Mutations in a minibinder against a Streptomyces DUF3168 domain-containing protein

Target sequence: MPAPAVRFPDATLLATTYLRPLLAPVHVGSEVPRERPPEMVLLRRLGGPRRNAIVDNARLDVQVWAATDPRAAELAETARYHLARMPEYVPEVRVSAEETGPTLIPDAPSDVPRALMTVVLSVRGAVPTP

Starting binder sequence: DEEEEIYRLFLIAAKQAGIPFPSEKEALEAFGDFLEVLEDNGLREKFAEMSEDEKLELIRMYLRIVERIKGR

Predicted structure:
């Protein structure tokens, strides 16, 4: 059966739009830029089932890249702080729940500092008018 | 052209959201930031395929979020 008529805002777009001004001038997005910046926060949806016809539970992977481990950890904690407060500023997000807190896991091939975390955003859907 | 059409919708959405720009310079800067957000999320093609109403809703959502952050 096709999905219900309710449309869900792009959870990744909501999160990146929210974080981008808060972490400026750090790159925030879901795509690695053509020219890789020294610091970036990348968000990607890993799944998360729709809870019901009007709520989408989006599980987001958050990767924080920086020049040093301490900076990656600091930036990750800043992102963690802001994501937890997201429902206060983004009404489409009803709940922001941390699944896994920031953990330093350098990129194995490059050894570039990186912190990883996951969050689940419960996003309210909208019913399109006929 | 396509970018001019998006800018037209951007201004319409801003008016609908009650977020007027003080000047054309600021409107163009905000528009550029919006286009960068679409690019940084890989959404340029998806956005182009949206209906006018869908485009306006997405822009309004974007502007409301940005405005709320600025008001902190």
């Amino acid at each position: 059966m096709p999905a219900p008529a309710v449309r869900f805002p792009d959870a990744t777009l909501l999160a990146t739009t929210y974080l981008r001004p808060l972490l400026a001038p750090v790159h925030v997005g879901s795509e690695v830029p053509r020219e890789r910046p020294p610091e970036m926060v990348l968000l990607r949806r890993l799944g998360g089932p729709r809870r019901n016809a009007i709520v989408d539970n989006a599980r987001l992977d958050v990767q924080v890249w920086a020049a040093t481990d301490p900076r990656a950890a600091e930036l990750a904690e800043t992102a963690r702080y802001h994501l937890a407060r997201m429902p206060e500023y983004v009404p489409e997000v009803r709940v922001s729940a941390e699944e896994t807190g920031p953990t330093l896991i350098p990129d194995a091939p490059s050894d570039v500092p990186r912190a990883l975390m996951t969050v689940v955003l419960s996003v309210r859907g909208a019913v399109p008018t006929p | 052209d396509e970018e001019e059409e998006i800018y037209r919708l951007f201004l319409i959405a801003a008016k609908q959201a009650g977020i007027p720009f003080p000047s054309e310079k600021e409107a163009l800067e905000a528009f550029g930031d919006f286009l960068e957000v679409l690019e940084d999320n890989g959404l340029r093609e998806k956005f182009a395929e949206m209906s006018e109403d869908e485009k306006l809703e997405l822009i309004r959502m974007y502007l409301r979020i940005v405005e709320r952050i600025k008001g902190r």

All structures and binding effects described here were predicted by a model, and none is an experimental finding.

Step 1. The V37I+D40E+E54Q+V66A variant's predicted grip on the target was far looser than that of the template (the best binder so far, here the starting design). It had no reliable pose. In the template, binder V37 and D40 met target R20 through packing and a salt bridge respectively, E54 paired with target R7, and V66 only grazed target T17. Larger side chains may have fitted poorly around R20, but no mutation was tested alone.

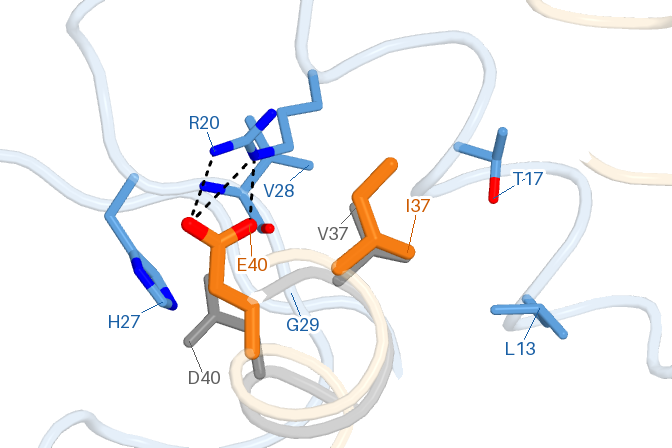
Binder mutations D40E and V37I near target R20 and H27, with old side chains gray, new ones orange and target residues blue. Here and below, any dashes link polar atoms that lie close in one sampled model; the text follows the consensus of the predictions, so the two can differ.

Step 2. V37D+D40T+I65Q+R68V was a large loss for predicted binding, again without a credible pose. Binder I65 had nestled among target L14, T17, Y18 and V90, while R68 hydrogen-bonded to the backbone of target Y89. Polar glutamine probably suited that largely nonpolar patch poorly, and neither V68 nor T40 could reproduce the side-chain bond of its predecessor.

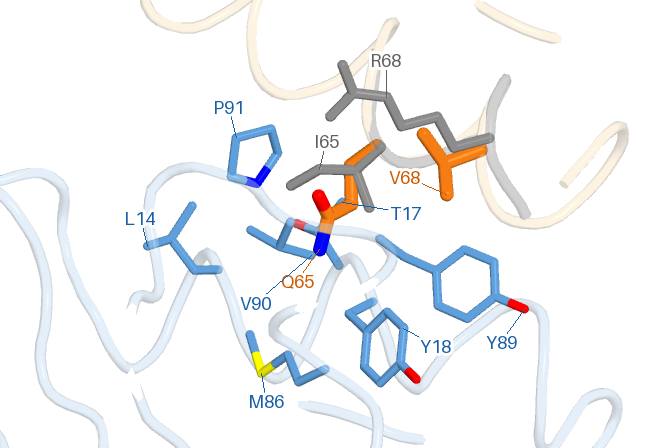
I65Q and R68V laid onto the earlier design's pose, near target L14, Y18, Y89 and V90.

Step 3. By the model's reckoning, the I69K+R72A variant was a much weaker binder than the template, and its placement was uncertain. Binder I69 had rested against target Y18, P21, L22 and Y89, and R72 against the last two. A charge in this hydrophobic site, together with a truncated neighbor, plausibly loosened the end of helix 4.

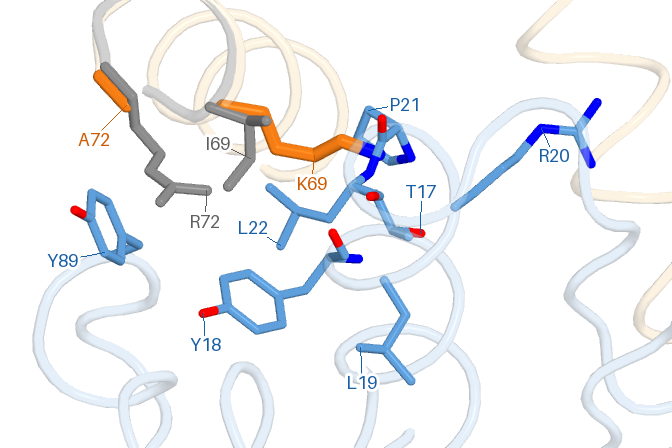
I69K and R72A laid onto the earlier design's pose, near target Y18, P21, L22 and Y89.

Step 4. With R64Y+I69G in place, predicted binding was far weaker than for the template, and no dependable complex emerged. Tyrosine could not keep binder R64's salt bridge to target E92. Glycine removed the side chain at 69 and, as a poor helix former, may also have frayed the helix.

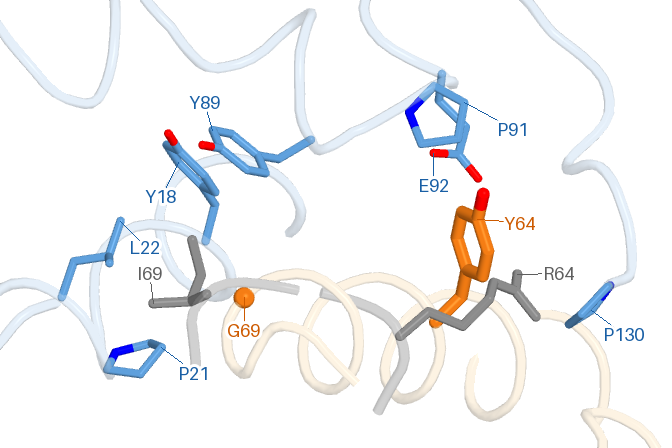
I69G and R64Y near target Y18, P21, L22, Y89 and E92.

Step 5. Given V37T+E54L+R64N+R68M, the variant was expected to fall well short of the template in binding the target. The mutations removed the binder charges that had paired with target R7 and E92, along with the group that bonded to the Y89 backbone, and put a hydroxyl beside target R20. Without a trustworthy pose, their effects could not be separated.

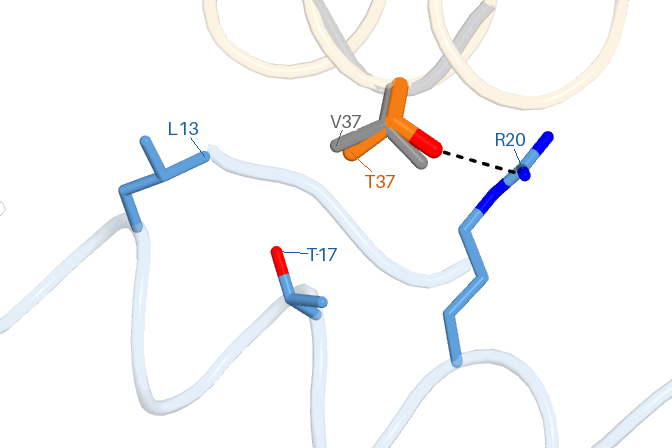
V37T near target L13, T17 and R20.

Step 6. The computed outcome of V37D+R72F for engagement of the target was a large loss. Aspartate might have paired with target R20, and phenylalanine might have covered target L22 and Y89, but the model could not place the variant with confidence. As in step 2, a charge at binder position 37 may have been a poor substitute for valine's nonpolar packing.

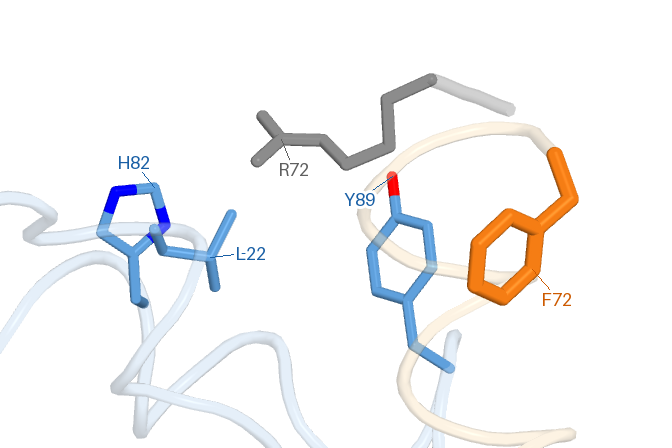
R72F laid onto the earlier design's pose, near target L22, H82 and Y89.

Step 7. The K46G+I69V variant's predicted grip was tighter than before, and it became the template. Binder V69 kept the contacts with target Y18, P21 and L22 but gave up Y89, while G46 lost lysine's faint touch on target D10. Unlike lysine or glycine, valine preserved a branched hydrocarbon at 69, which probably explained why it was tolerated. The contacts did not explain the gain itself.

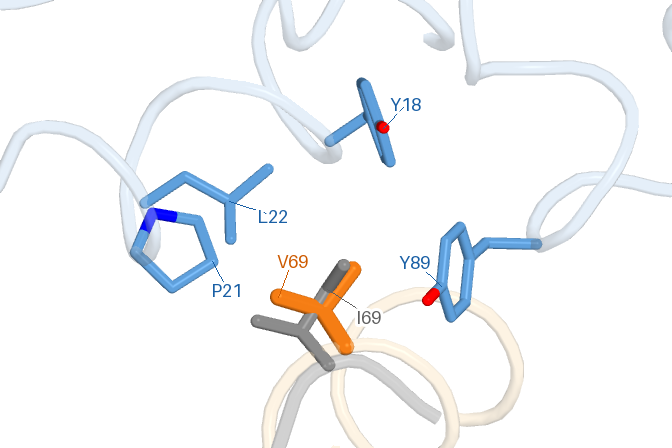
I69V near target Y18, P21, L22 and Y89.

Step 8. D1S+G32K was a gain for predicted binding, and both mutations were carried forward. Neither position touched the target steadily, before or after. Elsewhere, binder D33 gained a salt bridge to target R20, and E54 stopped packing against target R7. Replacing glycine may have steadied helix 2 beside D33, although D1S could also have contributed.

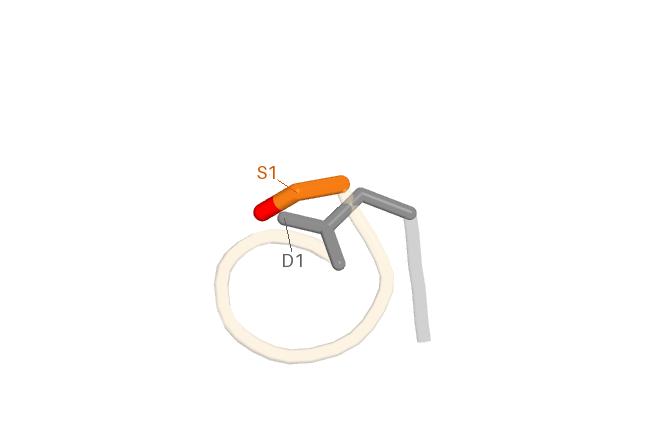
D1S, with no target residue close enough to be drawn.

Step 9. By the model's reckoning, the K25E+N41E variant was a much weaker binder than the template. Binder E41, like N41, lay against target L13 and T16 and hydrogen-bonded to T16 and S30, while position 25 remained out of contact. However, the binder lost D33's bridge to R20 and R72's contact with Y89. This snug site, near target E31, may have preferred a small neutral amide to a longer acid.

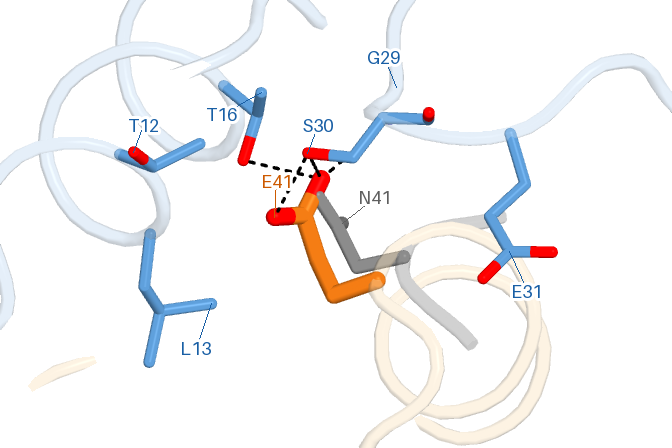
N41E near target L13, T16, S30 and E31.

Step 10. With N41L+L58N+Y62Q+R68I in place, predicted binding was far weaker than for the template, with no reliable pose. Leucine could not make binder N41's side-chain hydrogen bonds. Polar amides replaced L58 and Y62, which had covered target L13 and T17, and isoleucine lacked the reach of R68, which had met target P91. Any of these could have mattered.

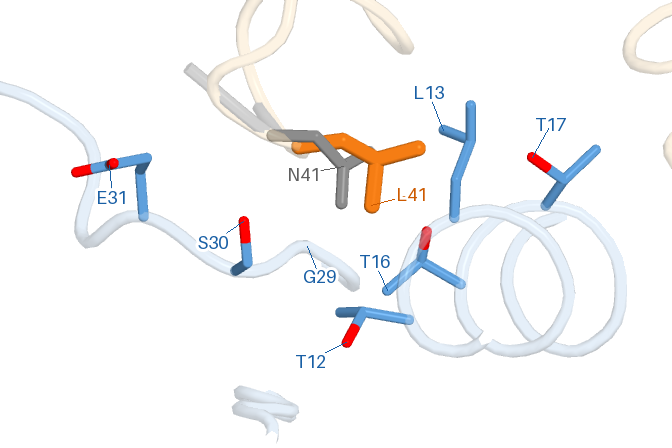
N41L laid onto the earlier design's pose, near target L13, T16 and S30.

Step 11. Given E36K+E39N+N41L+R72Q, the variant was expected to fall short of the template. Binder K36 put a positive charge beside target R20, where E36 had formed a salt bridge. L41 packed against target T12, L13, T16, G29 and S30 but made no hydrogen bonds, although binder D40 gained a backbone bond to S30. N39 lost a marginal contact with target E31, and Q72 stayed on target Y89. Repulsion and lost polar bonds were the likeliest costs.

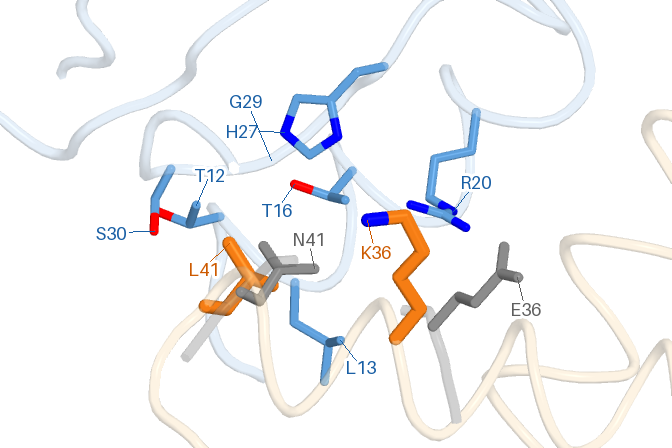
N41L and E36K near target T16, R20 and S30.

Step 12. The computed outcome of E3G+R44M+D53E+L58I for engagement of the target was an improvement, and this variant became the template. Binder positions 3, 44 and 53 had no lasting target contact in either form, and I58 only brushed target L13, on which L58 had packed. The contacts thus left the gain unexplained.

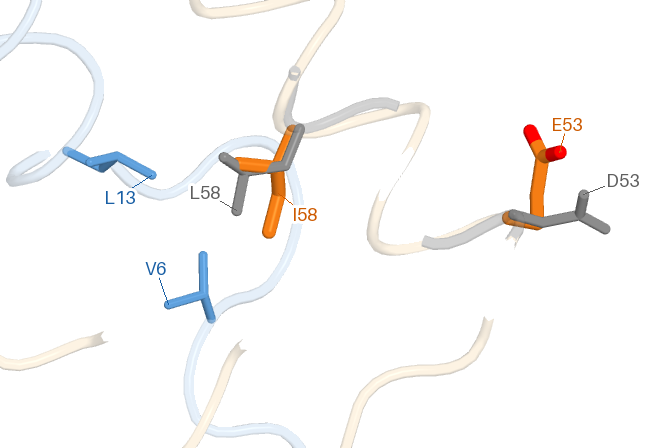
L58I and D53E, shown with target V6 and L13.

Step 13. The R64K+K70L variant's predicted grip was about as tight as before, so the template stayed. Binder R64 had by now lost its steady contact with the target, and K64 made none. L70 settled against target P21, which K70 had only skimmed, with no evident benefit.

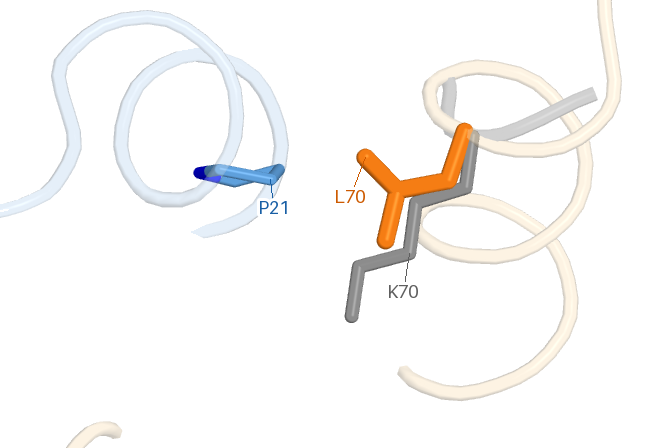
K70L beside target P21.

Step 14. E29N+K70L was essentially binding-neutral in the prediction and was not kept. Binder position 29 stayed clear of the target, and L70 again lay on target P21. The same result with a different partner mutation suggested that this extra nonpolar contact added little.

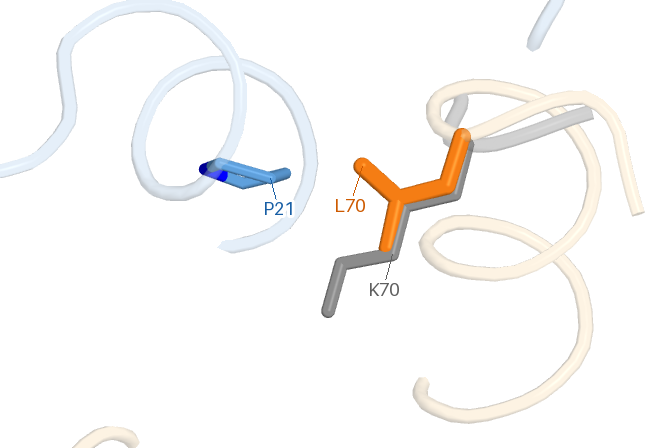
The K70L side chains next to target P21.

Step 15. By the model's reckoning, the N41L+G46E variant was a much weaker binder than the template. Binder L41 again traded hydrogen bonds to target T16 and S30 for broader packing. D40 regained its extra backbone bond to S30, but D33 lost its bridge to R20. E46 made no steady contact, so position 41 was the likelier cause, though an indirect effect from 46 remained possible.

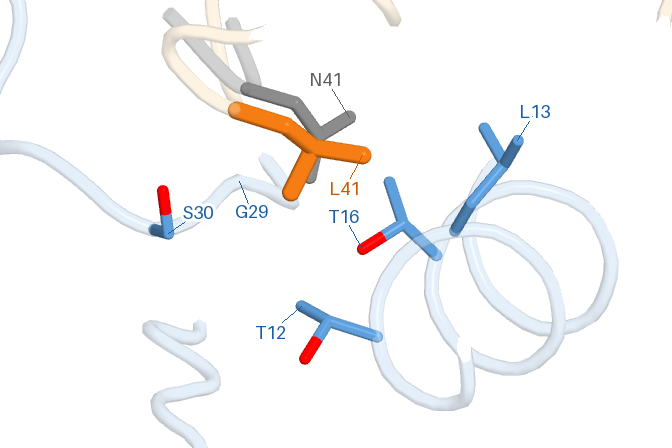
N41L near target T12, L13, T16, G29 and S30.

Step 16. With P20T+G71N in place, predicted binding was stronger than for the template, and both mutations were kept. Neither binder position, 20 in a loop or 71 at the end of helix 4, contacted the target steadily before or after. Replacing proline and glycine may have altered the binder's own conformation, but the contacts offered no explanation.

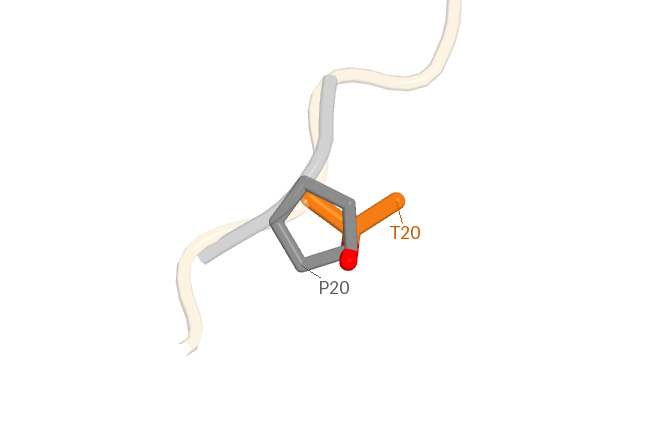
P20T, which has no target residue near enough to be drawn.

The step 16 variant was the best overall, with a confidently modelled interface and far stronger predicted binding than the starting design. It carried D1S+E3G+P20T+G32K+R44M+K46G+D53E+L58I+I69V+G71N.

Final binder sequence: SEGEEIYRLFLIAAKQAGITFPSEKEALEAFKDFLEVLEDNGLMEGFAEMSEEEKLEIIRMYLRIVERVKNR

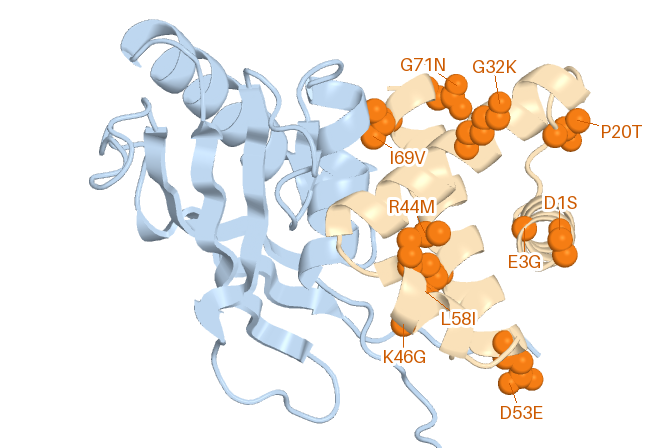
The final complex, with the target pale blue, the binder pale orange and side chains that differ from the start as orange spheres.

The predictions favored a binder that surrounded target R20 with acids (D33, E36 and D40) and a compact nonpolar residue (V37). Binder D40 also made backbone hydrogen bonds to target S30 and E31, and E57 paired with target R7. Position 41 appeared to need a small, neutral, polar side chain for target T16 and S30, since every variant that replaced its asparagine fared worse.

The hydrophobic half of the interface favored aliphatic side chains: binder L43 and M61 on target L13, I65 among L14, T17, Y18 and V90, and V69 against Y18, P21 and L22. The long side chains of binder R68 and R72 covered target Y89. The changes to avoid, on these predictions, were a positive charge facing R20, a polar residue at 37 or 65, leucine or glutamate at 41, and lysine or glycine at 69. Each was tested only in combination, so these preferences remained inferences. The predicted gains came with conservative changes at the interface and mutations outside it.